The binder covers a largely helical surface of an ABM domain-containing protein from Sordariales, where exposed aromatic and aliphatic side chains lie among lysine, arginine and glutamate residues. It is a nanobody of 123 residues, numbered sequentially along the chain rather than by an antibody scheme. All structures and effects on binding described here are computed predictions, not laboratory measurements.

Target sequence: MTLPFLVFLYPKPEKLARAEELAQIISDYVKANEPGVLQYQWFRVADDPDGPAIAVKETYADQASLDAHKETPKFAWLVKISQEEDIFRAPLKVLPIDFITGFDRR

Starting nanobody: QVQLVESGGGLVQAGGSLRLSCAASGATSNILRITWFRQAPGKEREFVAAVDPVFDSTTYLPSVKGRFTISRDNAKNTVYLQMSSLKPEDTAVYYCGGLVVTNPRTGDFETYWGQGTQVTVSS

Here is the predicted structure of the unmutated complex.
């Protein structure tokens, strides 16, 4: 059973460009190395009155794929470098989600 | 320049216990993870145990799960492997592998190996 999430990140305004650079680095790694990550999309939240925010839509094939993602060296690095560079102004929000309705017109 | 030194190996009877240490020195701020591996004669090096640096959760080779415990002391830059209920098939050279960031801006990595410590479990 797939595991979909919405994740919200809250970079400091002066760190937004760096946060987006980190997003690109981790997205490229996940695409190349983690076939169990079925969806991994990063969005800049437009016009948030509380400051810049990033939304991430993530879908894992199963629990093992989620666990493996969190065990990768690139993920470990991402956590460490985000702390060392003081990227975020607030804790992330990690929301498991369930599908209600919708479509993708492709 | 990261250096890893394993210690605590030795000869022990089946059913016994040992505690291995992996002490890191040098540019230790670049270490993301220290993982235990082992290599028996004529076999490839195999993963034994790791601790997730983000959530402090642990992963074990199935054959050692419940018998081995990995832990870390970040103040001492040391990772431990507590081995109990040892079996002759646990006989191997135990290595710690350090995953080290070579470019902190882009997250490039290399693995550094210690010299290994011999564990011999007699029947």
């Amino acid at each position: 059973m797939t595991l979909p999430f919405l994740v919200f990140l809250y970079p400091k305004p002066e760190k937004l460009a760096r946060a987006e650079e980190l997003a690109q680095i981790i997205s490229d790694y996940v695409k190349a190395n983690e076939p169990g990550v079925l969806q991994y999309q990063w969005f800049r939240v437009a016009d948030d009155p509380d400051g810049p925010a990033i939304a991430v839509k993530e879908t894992y094939a199963d629990q093992a794929s989620l666990d493996a993602h969190k065990e990768t060296p690139k993920f470990a690095w991402l956590v460490k470098i985000s702390q060392e560079e003081d990227i975020f102004r607030a804790p992330l929000k990690v929301l498991p989600i369930d599908f209600i309705t919708g479509f993708d017109r492709r | 320049q990261v250096q890893l030194v394993e210690s605590g190996g030795g000869l022990v009877q089946a059913g016994g216990s040992l505690r291995l240490s992996c002490a890191a020195s040098g540019a230790t701020s670049n270490i993301l993870r220290i993982t235990w591996f082992r290599q028996a004669p004529g076999k490839e090096r195999e993963f034994v145990a790791a601790v997730d640096p983000v959530f402090d959760s642990t992963t074990y080779l199935p054959s050692v799960k419940g018998r081995f415990t990995i832990s870390r002391d970040n103040a001492k830059n040391t990772v431990y492997l507590q081995m109990s209920s040892l079996k002759p098939e646990d006989t191997a050279v135990y290595y710690c592998g350090g995953l080290v960031v070579t470019n902190p801006r882009t997250g490039d990595f290399e693995t550094y190996w210690g010299q290994g410590t011999q564990v011999t479990v007699s029947s």

In the starting model, the binder's CDR1 reaches target residues Glu71, Thr72, Trp77 and Lys80, and its CDR2 meets Glu71, Phe75 and Val79. CDR3 lies across the target's Pro73, Lys74 and Trp77 and extends to Arg18 and Glu21. Each round tests a substitution against the reference, meaning the best design so far.

Round 1 tests P104N in CDR3, where the proline's backbone hydrogen-bonds to the target's Trp77. Carrying P104N, the binder is predicted to attach far more firmly, and this variant becomes the reference. Asn104 hydrogen-bonds to Trp77, rests against the target's Ile81 and forms a backbone hydrogen bond to its Arg18. A small polar residue with a freer backbone probably helps the loop reach both parts of the site.

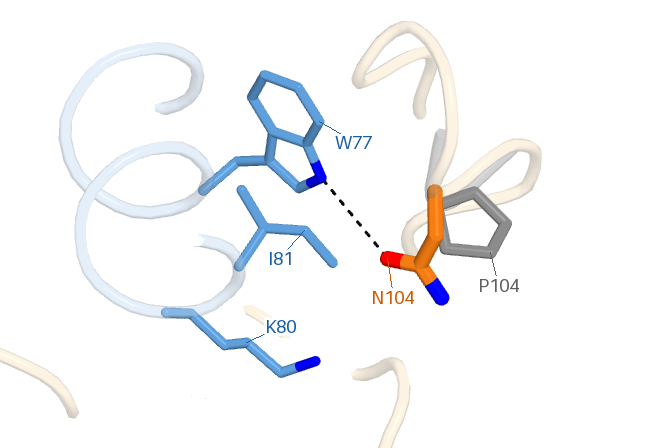
P104N beside target residues Trp77, Lys80 and Ile81, with the old side chain in gray, the new one in orange and the target's residues in blue. Only one of the repeated predictions is pictured each time, with dashes for its possible hydrogen bonds; the text follows the consensus of the predictions, so the two can differ.

Round 2 makes T106S in CDR3, at a threonine whose backbone hydrogen-bonds to the target's Lys74. The variant is predicted to be about as good a binder as the reference, which stays in place. Serine keeps the backbone bond, suggesting that threonine's methyl group adds little.

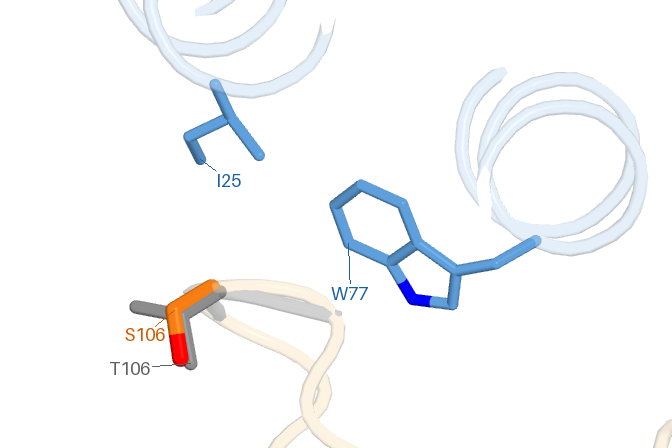
T106S near the target's Ile25 and Trp77.

Round 3 tries R105P. This CDR3 arginine forms a salt bridge with the target's Glu21 and a backbone hydrogen bond to its Arg18, whose like charge lies close by. The R105P variant is modelled as binding far less tightly and is set aside. It cannot be placed reliably on the target. Proline removes the charge and the backbone NH while constraining the loop, and any of these could be responsible.

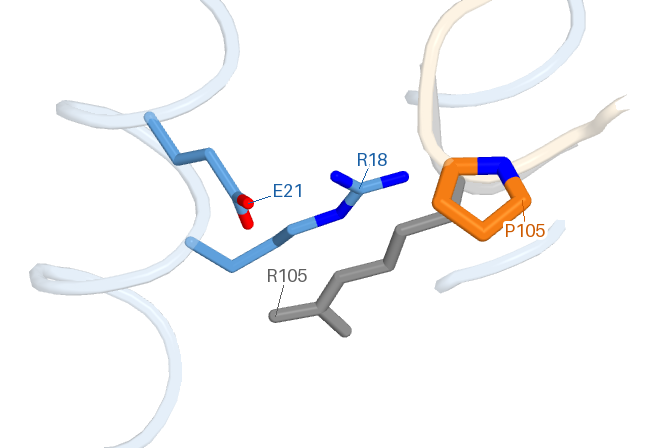
R105P near the target's Arg18 and Glu21, with the variant overlaid on the reference pose.

Round 4 introduces G107D in CDR3, where the glycine makes a backbone hydrogen bond to the target's Lys74. With G107D, the binder is expected to bind far less avidly, so glycine stays. No dependable binding arrangement emerges. An acid near a lysine looks attractive, but the loop may have no room for a side chain here, or may need a backbone shape that only glycine adopts easily.

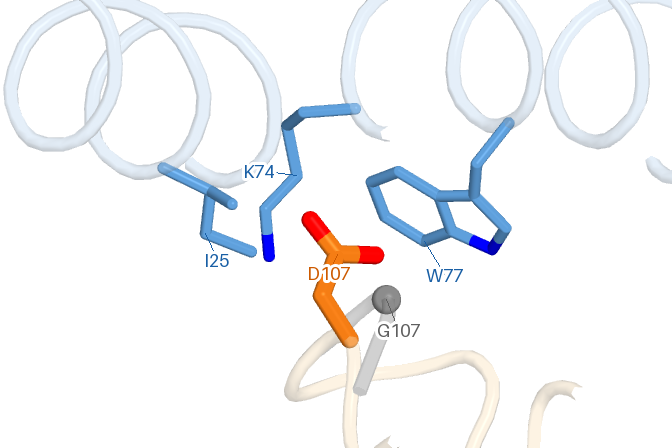
G107D overlaid on the reference pose, with the target's Ile25, Lys74 and Trp77.

Round 5 moves to CDR1 with L32V, at a leucine that rests against the target's Pro73 and Trp77. Carrying valine, the binder is predicted to hold less firmly, and the reference is unchanged. Val32 meets the target's Ala76 instead, while the binder's Phe109 picks up a contact with Trp77. The shorter side chain seems unable to span leucine's two partners.

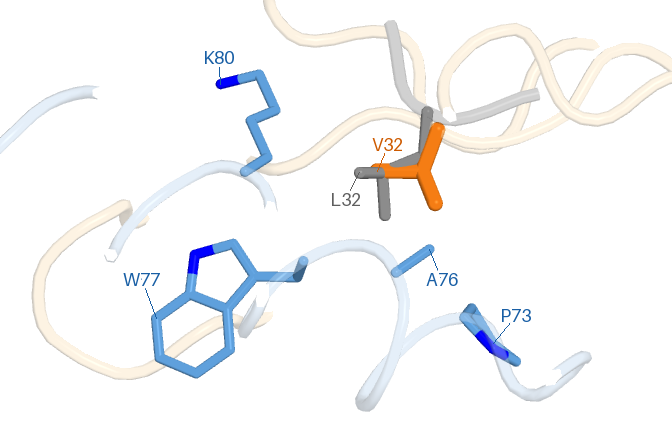
L32V among the target's Pro73, Ala76, Trp77 and Lys80.

Round 6 tests L32D, replacing the same leucine against Pro73 and Trp77. The model makes this variant a worse binder than the reference, and it is dropped. Asp32 only grazes Pro73, and the binder's Val54, Phe55 and Val101 lose their contacts with the target's Val79, Phe75 and Trp77, respectively. The binder's Arg33, Asn104 and Thr106 gain contacts without making up the difference. A charge on this nonpolar patch probably unsettles the surrounding packing.

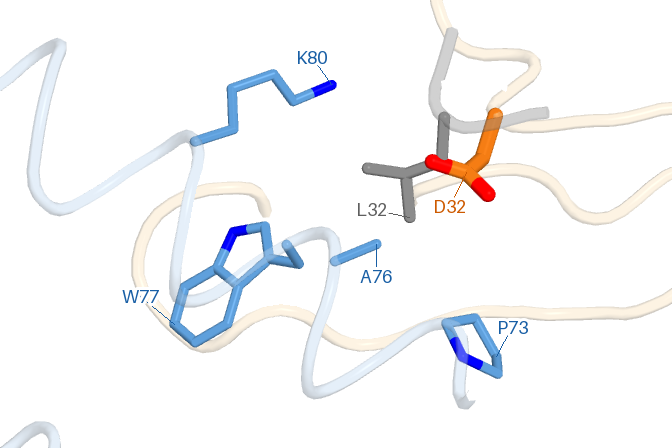
L32D with target residues Pro73, Ala76, Trp77 and Lys80.

Round 7 makes F109W in CDR3, where phenylalanine lies against the target's Pro73 and Lys74. The F109W variant binds more tightly in the prediction, so the reference is now P104N+F109W. Tryptophan keeps both contacts and also reaches the target's Tyr29. Its broader ring plausibly covers more of the surface formed by the proline and the lysine's hydrocarbon stem.

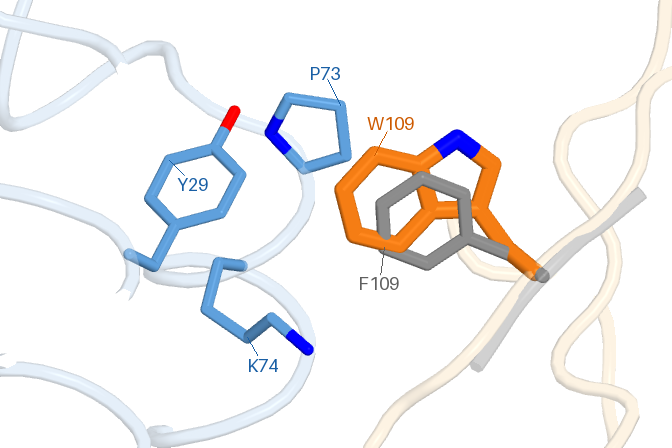
F109W beside the target's Tyr29, Pro73 and Lys74.

Round 8 tries D108E, at a CDR3 aspartate that only brushes the target's Lys74 in this reference. With D108E, the binder is expected to bind much as before, and aspartate is kept. Glutamate is just as marginal a contact, so the same charge on a longer arm appears to add nothing.

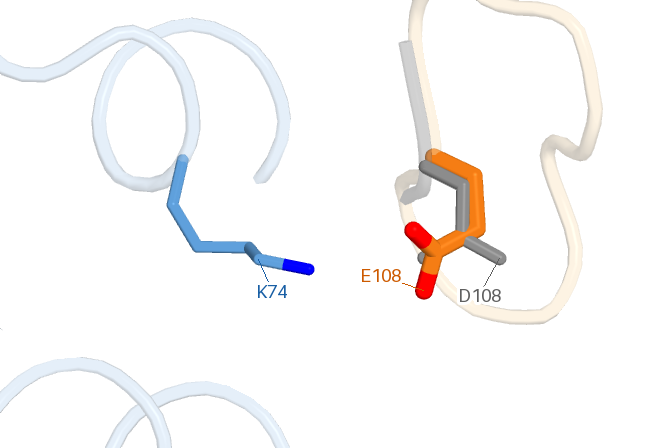
D108E near the target's Lys74.

Round 9 tests G107S, at the CDR3 glycine whose backbone bonds to the target's Lys74. Carrying serine, the binder is predicted to attach far less firmly, and the substitution is discarded. The model finds no trustworthy placement. Serine is small and neutral, so the trouble with aspartate was probably more than charge: even a little added bulk or backbone restriction seems costly.

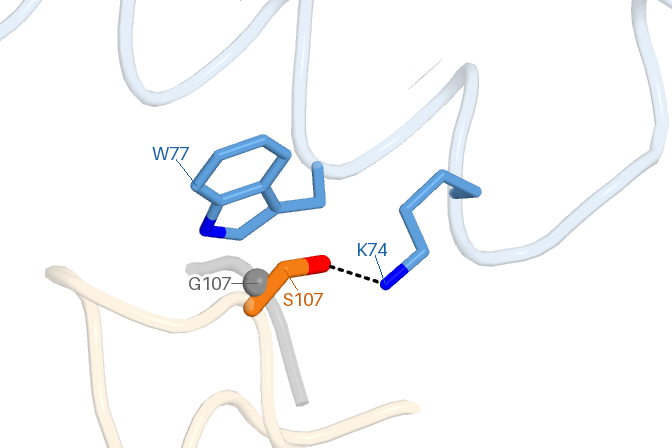
G107S next to the target's Lys74 and Trp77.

Round 10 introduces L32M, at the CDR1 leucine touching the target's Pro73 and Trp77. This variant is computed to be a worse binder than the reference, and leucine remains. Met32 keeps Trp77 and reaches Ala76 and Lys80 but leaves Pro73, while the binder's Phe55 gains contact with Ala76 and Val79. Extra contacts need not mean a better fit. Valine, aspartate and methionine all give up firm contact with Pro73, which suggests that leucine's shape matters as well as its hydrophobicity.

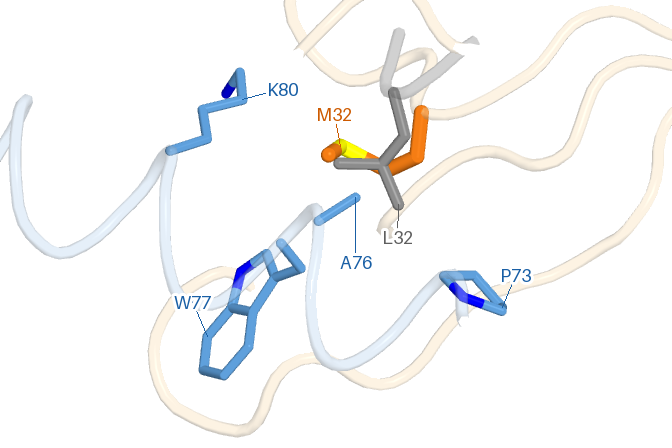
L32M alongside the target's Pro73, Ala76, Trp77 and Lys80.

Round 11 makes N104Y in CDR3, where asparagine rests on the target's Ile81 and bonds through its backbone to Arg18. The N104Y variant is predicted to bind far less tightly and is not kept. Its position on the target is uncertain, leaving no contacts to interpret. The aromatic ring may be too large for a place that accommodates asparagine or proline.

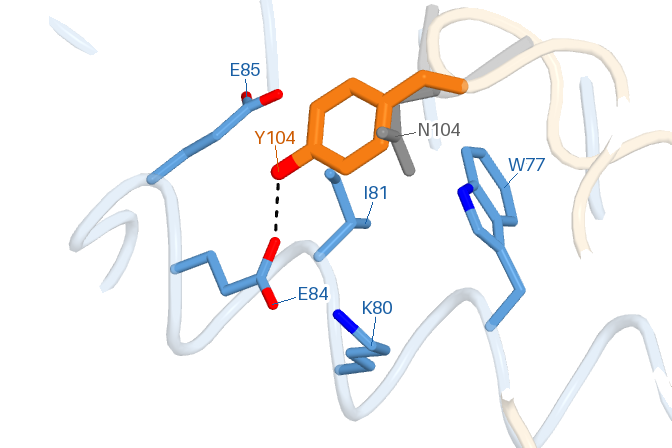
N104Y near the target's Trp77, Lys80, Ile81, Glu84 and Glu85.

Round 12 tries N103Q, at a CDR3 asparagine that just skims the target's Trp77. With N103Q, the binder is expected to bind less avidly, and the reference stands. Glutamine also only skims Trp77, but the backbone hydrogen bond of the neighbouring Asn104 switches from the target's Arg18 to Trp77. The effect is therefore likely indirect, through the shape of the loop.

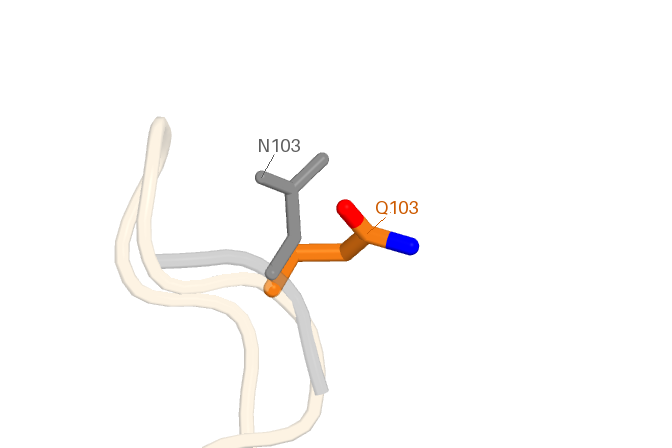
N103Q, with no target residue close enough to be drawn.

Round 13 tests T106I, at the CDR3 threonine whose backbone bonds to the target's Lys74. Carrying isoleucine, the binder is modelled as attaching far less firmly, so threonine stays. The complex has no reliable predicted arrangement. Since serine is tolerated, the position probably needs a small side chain, a hydroxyl group or both.

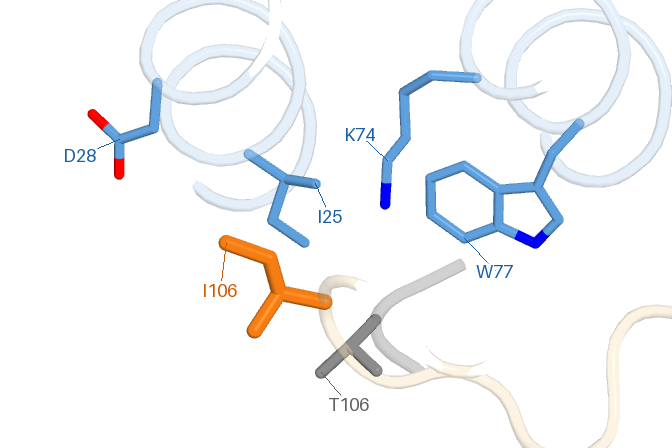
T106I overlaid on the reference pose, near the target's Ile25, Asp28, Lys74 and Trp77.

Round 14 makes G107W, again replacing the CDR3 glycine that hydrogen-bonds to the target's Lys74. The variant is predicted to be a far worse binder than the reference and is dropped. It too cannot be placed with confidence. Acidic, small polar and large aromatic replacements all fare alike, pointing to a need for glycine itself.

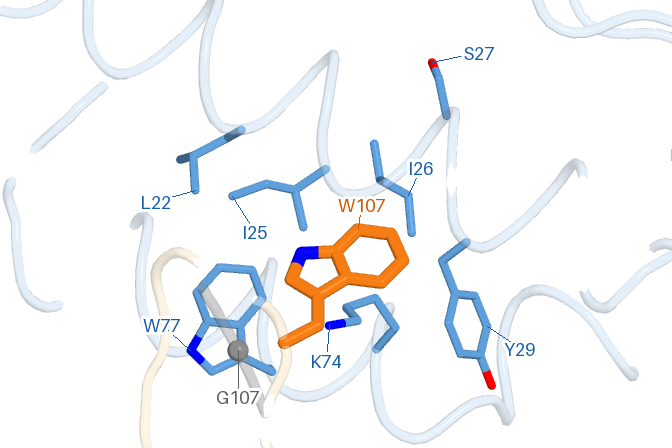
G107W overlaid on the reference pose, among target residues including Leu22, Ile25, Tyr29, Lys74 and Trp77.

Round 15 tries N104P, returning the starting residue to CDR3 in place of the asparagine that contacts the target's Arg18 and Ile81. The N104P variant binds less tightly in the model, and asparagine is retained. Proline loses both contacts and makes its original backbone bond to Trp77. Asparagine's predicted advantage thus persists with the binder's Trp109 present, plausibly through those contacts.

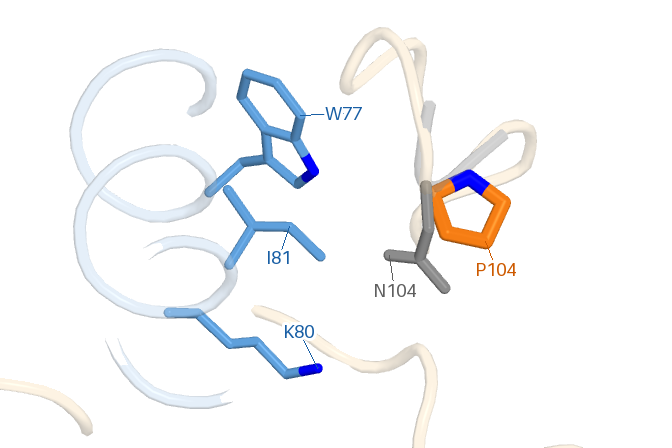
N104P beside the target's Trp77, Lys80 and Ile81.

Round 16 introduces P53L in CDR2, where proline makes only glancing contact with the target's Ala76. With P53L, the binder is expected to bind more avidly, and the substitution joins the reference. Leu53 has no lasting contact with the target. However, the binder's Val54 now meets the target's Lys80, and its Phe55 meets Ala76 and Val79. Removing the proline may let these neighbours settle more fully against the helix.

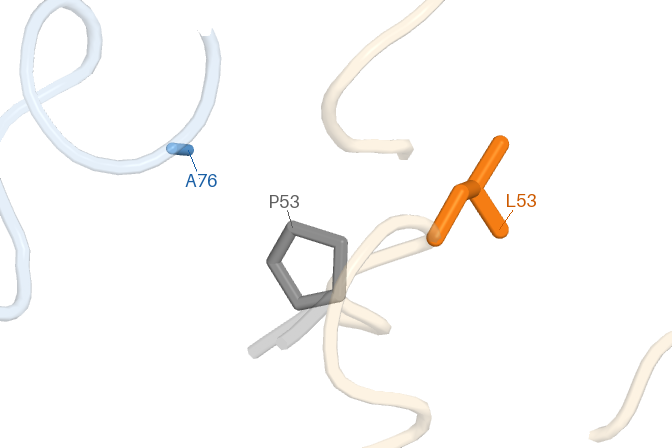
P53L near the target's Ala76.

Round 17 tests D108Y, at the CDR3 aspartate that in the current reference forms a salt bridge with the target's Lys74. Carrying tyrosine, the binder is predicted to hold less firmly, so aspartate remains. Tyr108 only brushes the lysine. Loss of the charge pairing is the likely cause, consistent with the earlier tolerance of glutamate.

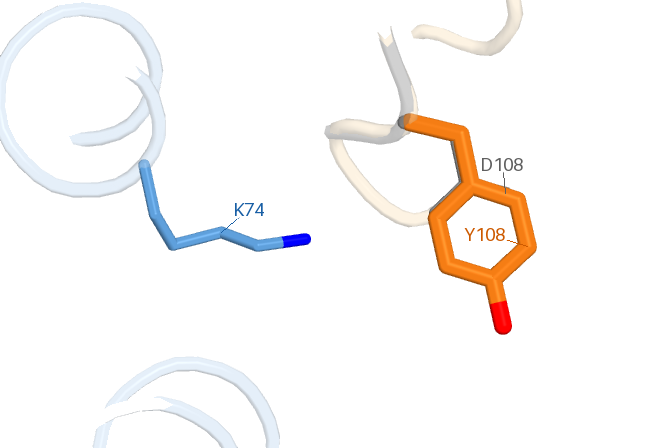
D108Y next to the target's Lys74.

Round 18 makes V101M in CDR3, where valine sits against the target's Trp77. The variant is computed to be a worse binder than the reference and is not adopted. Methionine still contacts Trp77, and the binder's Asn104 gains a backbone bond to it, but the binder's Leu32 trades the target's Pro73 for Lys80. The longer side chain may displace that leucine, echoing the loss of Pro73 in the position 32 variants.

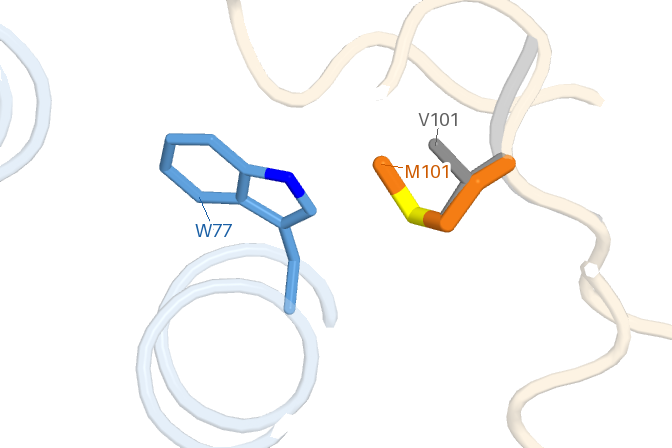
V101M against the target's Trp77.

The best design overall is P53L+P104N+F109W. It is predicted to bind far better than the starting nanobody, with moderate confidence in the modelled interface.

Final nanobody: QVQLVESGGGLVQAGGSLRLSCAASGATSNILRITWFRQAPGKEREFVAAVDLVFDSTTYLPSVKGRFTISRDNAKNTVYLQMSSLKPEDTAVYYCGGLVVTNNRTGDWETYWGQGTQVTVSS

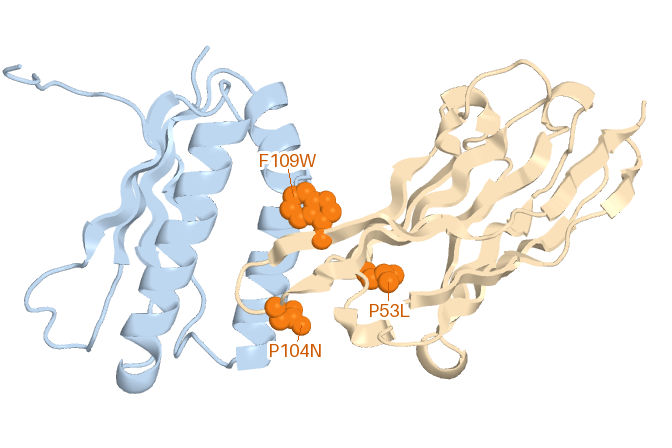
The whole final complex, with the target in pale blue, the binder in pale orange and the side chains changed by P53L+P104N+F109W as orange spheres.

Against this target, the predictions favor well-fitted nonpolar side chains over the helix running through Pro73 and Trp77. The binder's Leu32 spans those two residues, its compact Val101 sits on Trp77, and its Leu99 and Trp109 cover Pro73. Tryptophan is preferred to phenylalanine at 109, although its contacts with the target's Tyr29 and Lys74 do not persist in the final model. The binder's Val54 and Phe55 together cover the target's Phe75, Ala76, Val79 and Lys80, apparently helped by leucine in place of proline at 53. The binder's Ser29 and Arg33, both untested, add hydrogen bonds to the target's Lys80 and Glu71.

In CDR3, the predictions favor a polar stretch whose backbone bonds to the target's Arg18 and Lys74: asparagine at 103 and 104, arginine at 105 to pair with the target's Glu21, threonine or serine at 106, glycine at 107, and an acid at 108 near Lys74. The largest predicted losses come from replacing Gly107, putting tyrosine at 104 or isoleucine at 106, and placing proline at 105. Substitutions that draw the binder's residue 32 away from the target's Pro73 are also disfavored, even when they add contacts elsewhere.